Engineer: What surface does this 94-residue minibinder cover on its target, a DUF2383 domain-containing protein from Bacteroidota?

Target: MKNTEVLNDLILINNDRIEGYNKAAKDAKDESLRSLFTDMAQQSATMVNELKQEVKLGEDDADDGTTLKGKIYRTWMDIKVAFGGDSRKALLESCEFGEDAAQRAYEAALDEPALSIDVRNVIQKQQMELKHAHDKIKSMRDAAQPA

Starting binder: SKELVREFEATLEELKQHAKKHPQFAAAASFVLLQLMADEDGGRPPYPAQRKAMKKARAEAKKLDKSDPHYAEFLDIRRRLRAVAAEIRRRRNQ

Predicted complex (target, then binder):
């Protein structure tokens, strides 16, 4: 019950991340950036499958949507892109905004004391992988030329 | 409900299209969206990047000319977007 609630929260967060990075890839002007963003979306797709597997082991139904916040975020990205927010640095700034939200969600999930050990281990592994992705996006943003 | 979420998505699209047609509303639209994202966080402190974006958008949105002939449509879209978001949040907390 607590496992399923937490797992479904993270499924929605990763679905937000998939859609966010797919949108960023669509808006990117160079191939290396598009490839990076596509890889980030695939990373979350893999995480969703892992989380869904844990939900199914608990004999519960997995969610398949996105958060309301994620829908708002993607509309905000579209407005920025329409008015020049599609430079390499601007897209990376938008992606880091989204990565911060994912980090917050995983921190909150791991604060739940009622998680079983197996579920906690899956979430901790994903948190570490997402931390590396977050730091890569931030490093690339910091190295990008000002618009 | 799925019907409310679809209504919310349609209203988000209206806001986006209005901002694209009328660029002087882009900052005001951004501020509405950033504020709605903060509302979804339930009052938790925003991350620094979120706080910076909100401050910038608020400052630019204050420059909007309220006599603009497209201002009434913006206000209507904003009102509906906020109302649907509030109703979704209310049902989620029941």
């Amino acid at each position: 019950m607590k496992n399923t609630e937490v797992l479904n929260d993270l499924i929605l967060i990763n679905n937000d991340r998939i859609e966010g990075y797919n949108k960023a890839a669509k808006d990117a002007k160079d191939e290396s950036l598009r490839s990076l963003f596509t890889d980030m979306a695939q990373q979350s797709a893999t995480m969703v499958n892992e989380l869904k597997q844990e939900v199914k082991l608990g004999e519960d139904d997995a969610d398949d949507g996105t958060t309301l916040k994620g829908k708002i975020y993607r509309t905000w990205m579209d407005i920025k892109v329409a008015f020049g927010g599609d430079s390499r640095k601007a897209l990376l700034e938008s992606c880091e905004f989204g990565e911060d939200a994912a980090q917050r969600a995983y921190e909150a999930a791991l604060d739940e004391p009622a998680l079983s050990i197996d579920v906690r281990n899956v979430i901790q592994k994903q948190q570490m992988e997402l931390k590396h992705a977050h730091d890569k996006i931030k490093s690339m943003r910091d190295a990008a030329q000002p618009a | 409900s799925k019907e409310l979420v679809r209504e919310f998505e349609a209203t988000l699209e209206e806001l986006k299209q209005h901002a694209k047609k009328h660029p002087q509303f882009a900052a005001a639209a951004s501020f509405v969206l950033l504020q709605l994202m903060a509302d979804e966080d339930g009052g938790r402190p925003p991350y620094p990047a979120q706080r910076k974006a909100m401050k910038k958008a608020r400052a630019e949105a204050k420059k909007l000319d309220k006599s603009d002939p497209h201002y009434a449509e913006f206000l209507d879209i904003r009102r509906r977007l906020r109302a649907v978001a509030a109703e979704i949040r209310r049902r989620r907390n029941q």

Analyst: It covers a helical face with a hydrophobic stretch formed by target L68, I72, W76, I79, F83 and F97, bordered by charged residues such as K69, K71, D78, D100 and R104. The structures are predictions, and every verdict on binding is computed from them, not measured.

Engineer: Binder M37, in helix 2, sits against target K69, I72, Y73, W76 and F97. What would you anticipate from M37R?

Analyst: A large decline in predicted binding, so the start remains the working design. The arginine hydrogen-bonds to the backbone of target K69 but gives up I72 and W76, and binder L34 loses target F97. A charged group probably fits this largely hydrophobic pocket poorly.

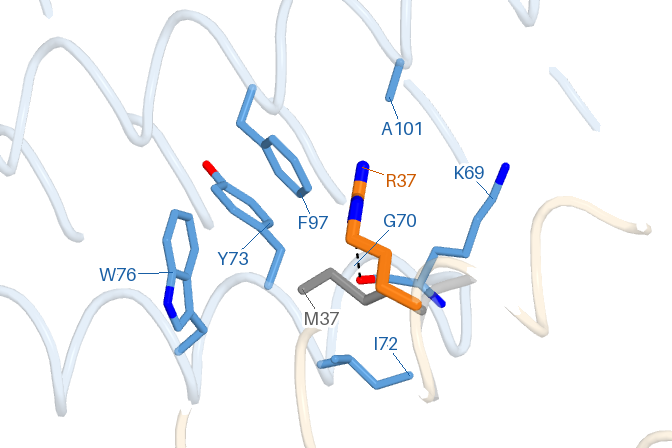
M37R is shown with the old side chain in gray, the new one in orange, and target residues including K69, I72, Y73, W76 and F97 in blue. Only one of the repeated predictions is pictured each time, with dashes for its possible hydrogen bonds; some don't hold up in repeat predictions, and the text doesn't count them.

Engineer: Binder L12, in helix 1, touches target K71 and T75, while binder loop residue P45 makes a backbone hydrogen bond to target R104. Can you tell me whether L12E/P45V improves affinity?

Analyst: No, predicted affinity drops sharply, and neither swap stays. The binder cannot be placed reliably, so there are no new contacts to interpret. Burying a charge or loosening the loop could each be responsible.

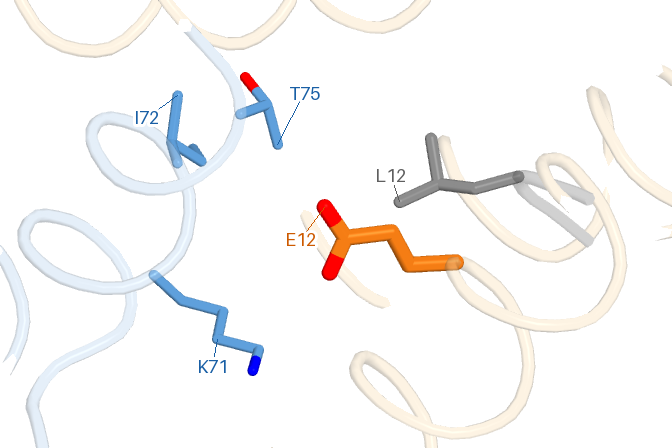
L12E is shown with target K71, I72 and T75.

Engineer: Binder loop residue Y47 rests on target D100 and R104 and hydrogen-bonds to their backbone. Does Y47K outperform the working design?

Analyst: Yes, it is predicted to bind better, and K47 is carried forward. The lysine still lies against both residues, but loses the hydrogen bonds and brings a positive charge near target R104. These contacts don't explain the gain.

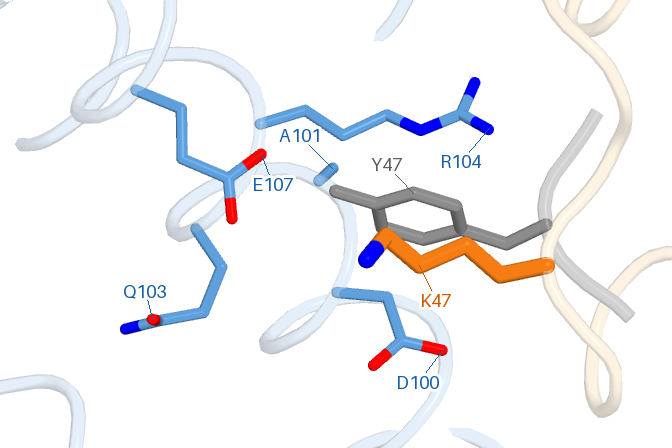
Y47K is shown with target D100, Q103, R104 and E107.

Engineer: Binder K47 now touches target D100 and R104, while binder A83, in helix 4, has no consistent partner. How does K47P/A83D stack up?

Analyst: Roughly level in predicted binding, so the working design stands. Proline keeps both contacts and the aspartate finds none, while binder M37 loses target F97 and binder A53 loses target W76. This suggests position 47 can manage without a positive charge.

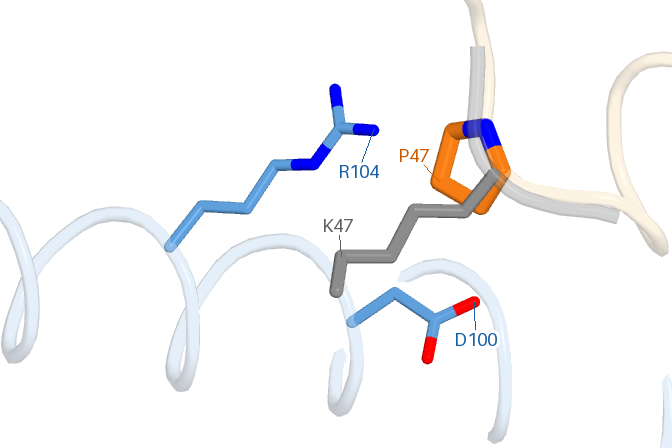
K47P is shown with target D100 and R104.

Engineer: In the binder loop, P45 has its backbone bond to target R104, which neighboring P46 only grazes. Would P45S/P46H hurt binding?

Analyst: Yes, it's predicted to hurt badly, and both prolines stay. The histidine leans on target R104 and binder K47 gains a salt bridge to target D100, but the serine makes no lasting contact. Binder D41 loses its bridge to target R104, and binder V5 and L34 lose target K71 and F97, respectively. One or both prolines may hold the loop in a useful shape.

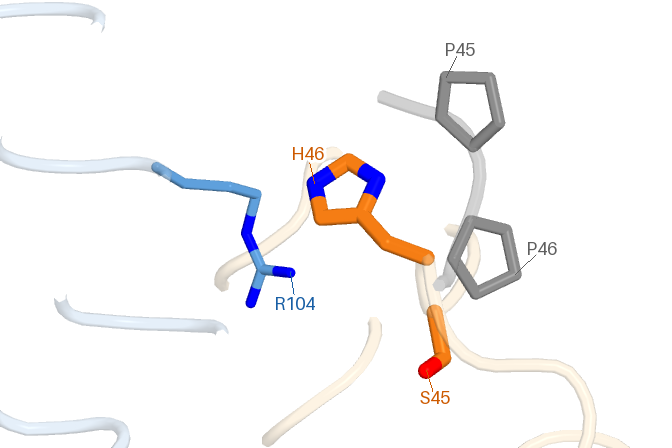
P45S and P46H are shown with target R104.

Engineer: In binder helix 1, E9 forms a salt bridge with target K71, and K20 touches target A82. What would you expect from E9W/K20M?

Analyst: A steep fall in computed binding, so the pair is dropped. Tryptophan touches target K71 without the bridge, and binder V5 loses that lysine. Methionine spreads over target D78, I79, A82 and F83, and binder K16 reaches target T75. The extra packing may not repay the loss of charged side chains, though this step cannot separate the swaps.

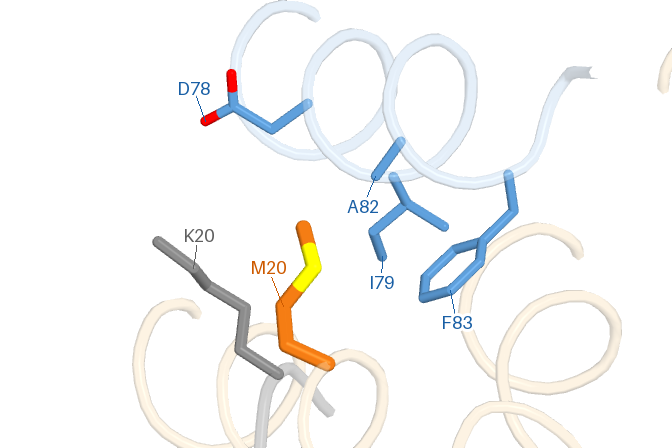
K20M is shown with target D78, I79, A82 and F83.

Engineer: Binder L12 meets target K71 and T75, and binder A29, in helix 2, brushes target I79. Does L12I/A29I improve affinity?

Analyst: No, predicted affinity is steady, and neither is kept. Binder I12 sits on target I72 and T75, while binder I29 still only brushes target I79. Binder K16 gains target T75, and binder E9 loses its bridge to target K71. A similarly sized hydrophobic residue seems acceptable at position 12.

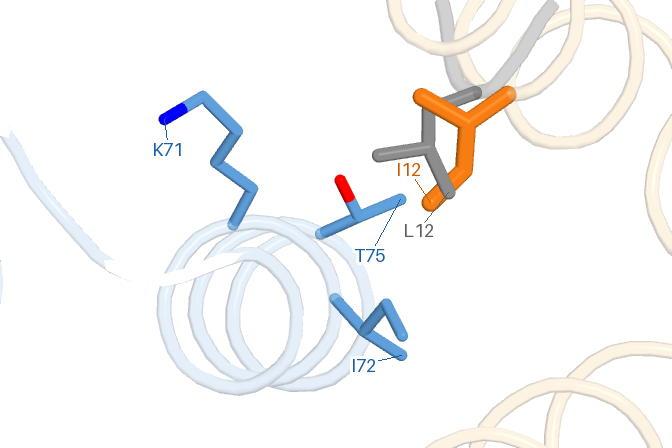
L12I is shown with target K71, I72 and T75.

Engineer: Binder K47 lies along target D100 and R104, and binder A49, in helix 3, just reaches target E96, F97 and D100. Does K47S/A49P outperform the working design?

Analyst: No, it is predicted to underperform and is set aside. Serine hardly reaches the lysine's partners, and proline makes the same faint contacts as alanine. Lost packing at position 47 is a plausible cause, although proline could also disturb the helix.

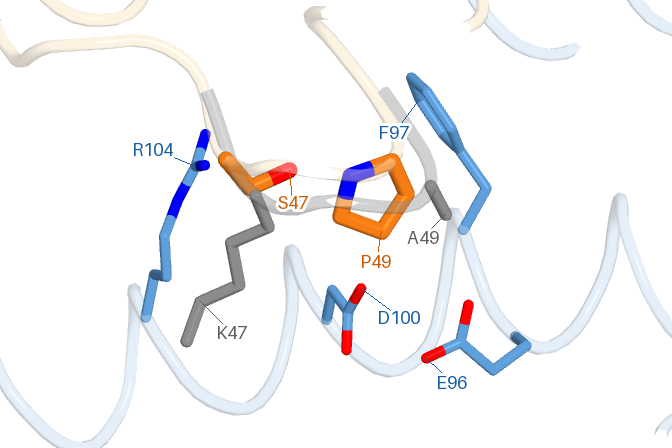
K47S and A49P are shown with target E96, F97, D100 and R104.

Engineer: Binder F8, in helix 1, covers target L68 and I72, while binder A49 skims target E96, F97 and D100. How does F8L/A49I compare?

Analyst: It comes out ahead in predicted binding and becomes the working design. Leucine touches target L68 and K71, and isoleucine settles against target E96 and F97. Binder K52 gains a salt bridge to target E93, though binder E9 loses its bridge and binder A53 loses target W76. Filling the space beside target F97 may help, but either swap could contribute.

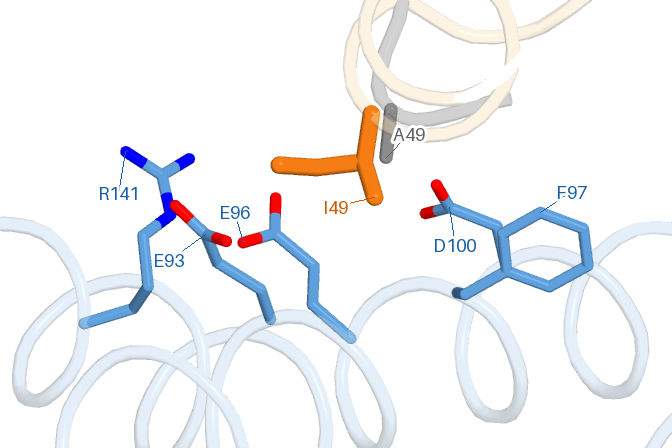
A49I is shown with target E93, E96, F97, D100 and R141.

Engineer: Binder E9 still touches target K71, and binder S30, in helix 2, lightly meets target W76 and I79. Would E9M/S30R hurt?

Analyst: Yes, it's predicted to weaken binding, so neither stays. Methionine keeps target K71, and arginine lies across target W76, I79 and K80, while binder L12 loses a contact it has with target I72 in the working design. A positive charge beside hydrophobic residues and a lysine may be unfavorable, but it isn't tested alone.

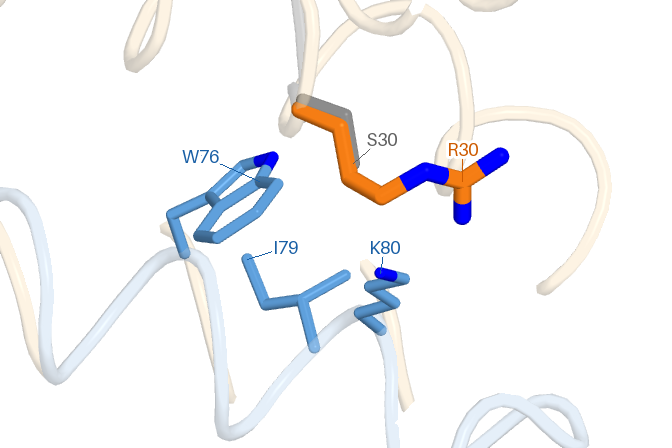
S30R is shown with target W76, I79 and K80.

Engineer: Binder loop residues R44 and K47 both lie against the like-charged target R104, and the lysine also touches target D100. What would you anticipate from R44K/K47S?

Analyst: A decline in modelled binding, leaving the working design unchanged. Binder K44 only skims target R104 and A108. The serine touches and hydrogen-bonds to target D100 but leaves R104. Both side chains are shorter, so reduced packing around that arginine may outweigh the new bond.

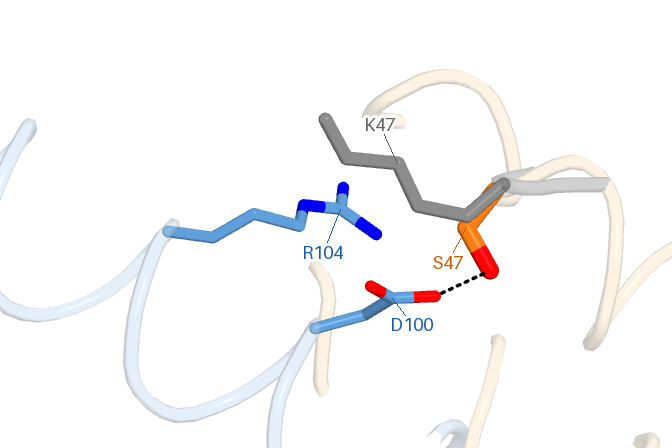
K47S is shown with target D100 and R104.

Engineer: Binder L8 contacts target L68 and K71, and binder L12 contacts target K71, I72 and T75. Does L8F/L12F beat the working design?

Analyst: No, it is expected to bind less well, and both leucines stay. Binder F8 returns to target L68 and I72, and binder F12 touches target I72 and T75, so neither holds target K71. Two rings a helical turn apart may crowd this patch.

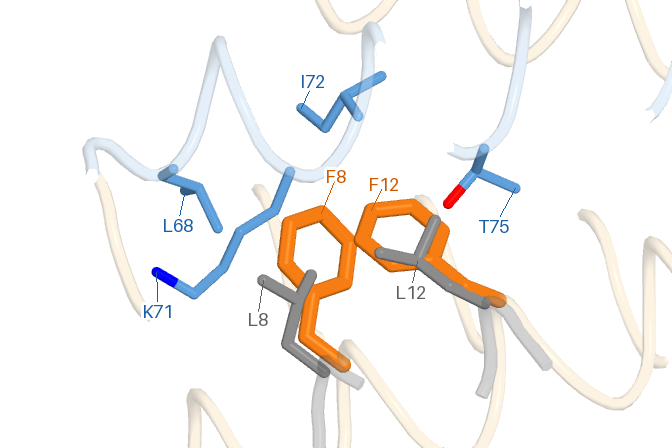
L8F and L12F are shown with target L68, K71, I72 and T75.

Engineer: Binder V5, in helix 1, rests on target K71, while binder F31, in helix 2, has no regular target contact. How does V5E/F31W stack up?

Analyst: Ahead in predicted binding, so both swaps join the working design. Neither new side chain consistently touches the target, but binder A53 regains target W76 and binder A85 picks up target L68. The effect may be indirect, and the contacts don't reveal which swap matters.

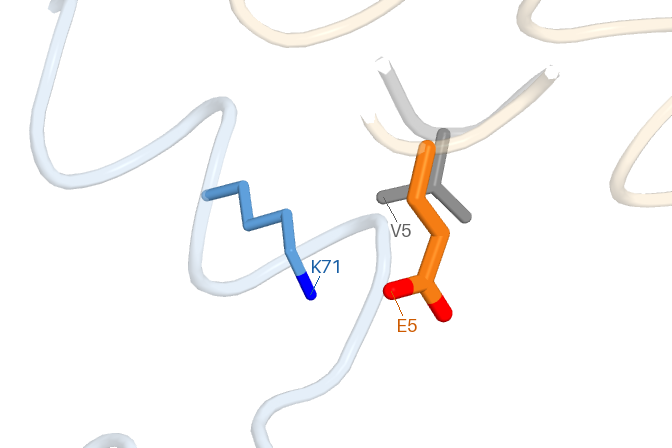
V5E is shown with target K71.

Engineer: Binder K20 touches target A82, and binder K47 touches target D100 and R104. Can you tell me whether K20D/K47L improves affinity?

Analyst: No, predicted affinity falls a long way, and both lysines stay. Leucine keeps both partners, but aspartate loses hold of the target. The bridge from binder K52 to target E93 goes, as does binder A85's contact with target L68. A short acidic residue may suit the area near target D78 and A82 poorly, though the leucine could share the blame.

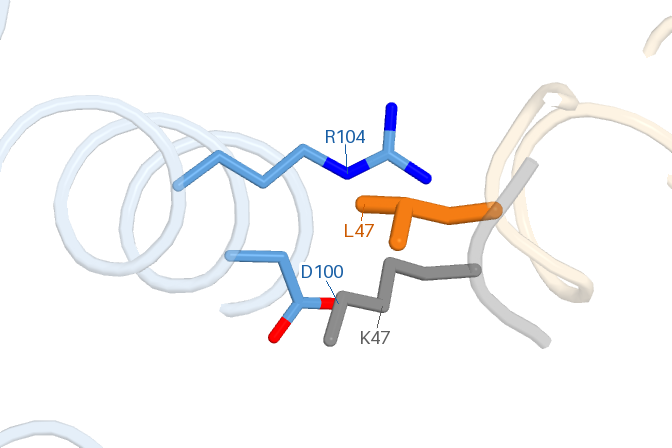
K47L is shown with target D100 and R104.

Engineer: With binder L12 against target K71, I72 and T75, and binder K47 against target D100 and R104, would L12K/K47A hurt?

Analyst: Yes, predicted binding suffers heavily, and the pair is discarded. The lysine only grazes target I72, R74 and T75, and alanine scarcely reaches target D100 and R104. The binder shifts: its L8 trades target L68 and K71 for I72, its K20 leaves target A82, and its A26 and S30 meet target V81 and I79, respectively. As with L12E, charge at position 12 may disrupt packing, and shortening residue 47 could add to the cost.

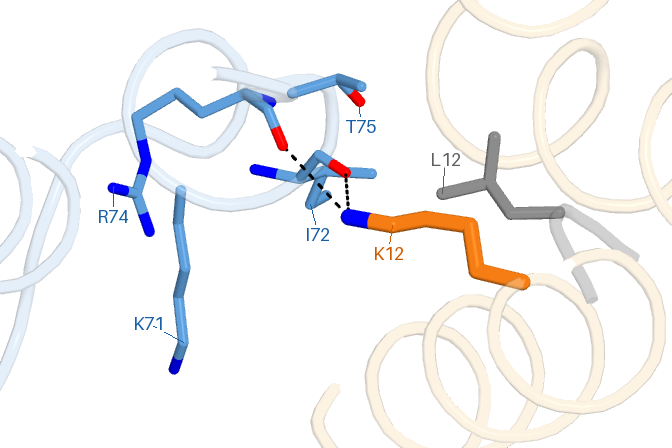
L12K is shown with target K71, I72, R74 and T75.

Engineer: Binder L33, in helix 2, nestles against target I72, T75 and W76. What would you expect from L33G?

Analyst: Essentially no change in predicted binding, and the leucine stays. Glycine retains only a faint contact with target I72, and binder A53 loses target W76. Removing a hydrophobic side chain and putting glycine in a helix usually carries a cost, so this tolerance is unexplained.

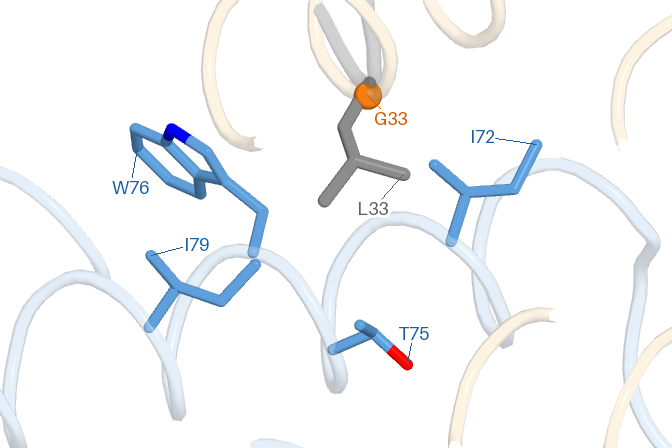
L33G is shown with target I72, T75, W76 and I79.

Engineer: Which design is best overall?

Analyst: The one carrying V5E/F8L/F31W/Y47K/A49I. It is predicted to bind far better than the start, with a confidently modelled interface.

Final binder: SKELERELEATLEELKQHAKKHPQFAAAASWVLLQLMADEDGGRPPKPIQRKAMKKARAEAKKLDKSDPHYAEFLDIRRRLRAVAAEIRRRRNQ

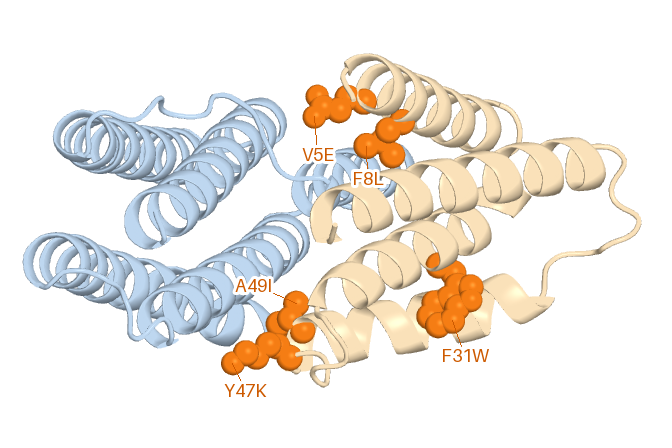
The whole final complex is shown with the target in pale blue, the binder in pale orange, and side chains that differ from the start as orange spheres.

Engineer: What does this target want from a binder?

Analyst: The predictions favor medium-sized hydrophobic side chains over its hydrophobic stretch. The clearest case is binder M37, among target I72, Y73, W76 and F97. Paired swaps support leucine at binder position 8, leucine or isoleucine at 12, and isoleucine at 49 beside target F97. Contact alone is an imperfect guide, since binder L33 appears dispensable while E5 and W31 together help without consistently touching the target.

Around the rim, the favored design pairs binder K16 with target D78, binder D41 with target K69 and R104, binder R44 with target E107, and binder K52 with target E93. It also keeps its loop prolines and lays its K47 against target D100 and R104, where proline seems tolerable too.

The predictions disfavor arginine at binder position 37. With less certainty, because the swaps come in pairs, they also argue against charge at 12, aromatic rings at both 8 and 12, arginine at 30, replacing K20 or the prolines at 45 and 46, and shrinking 47 to serine or alanine.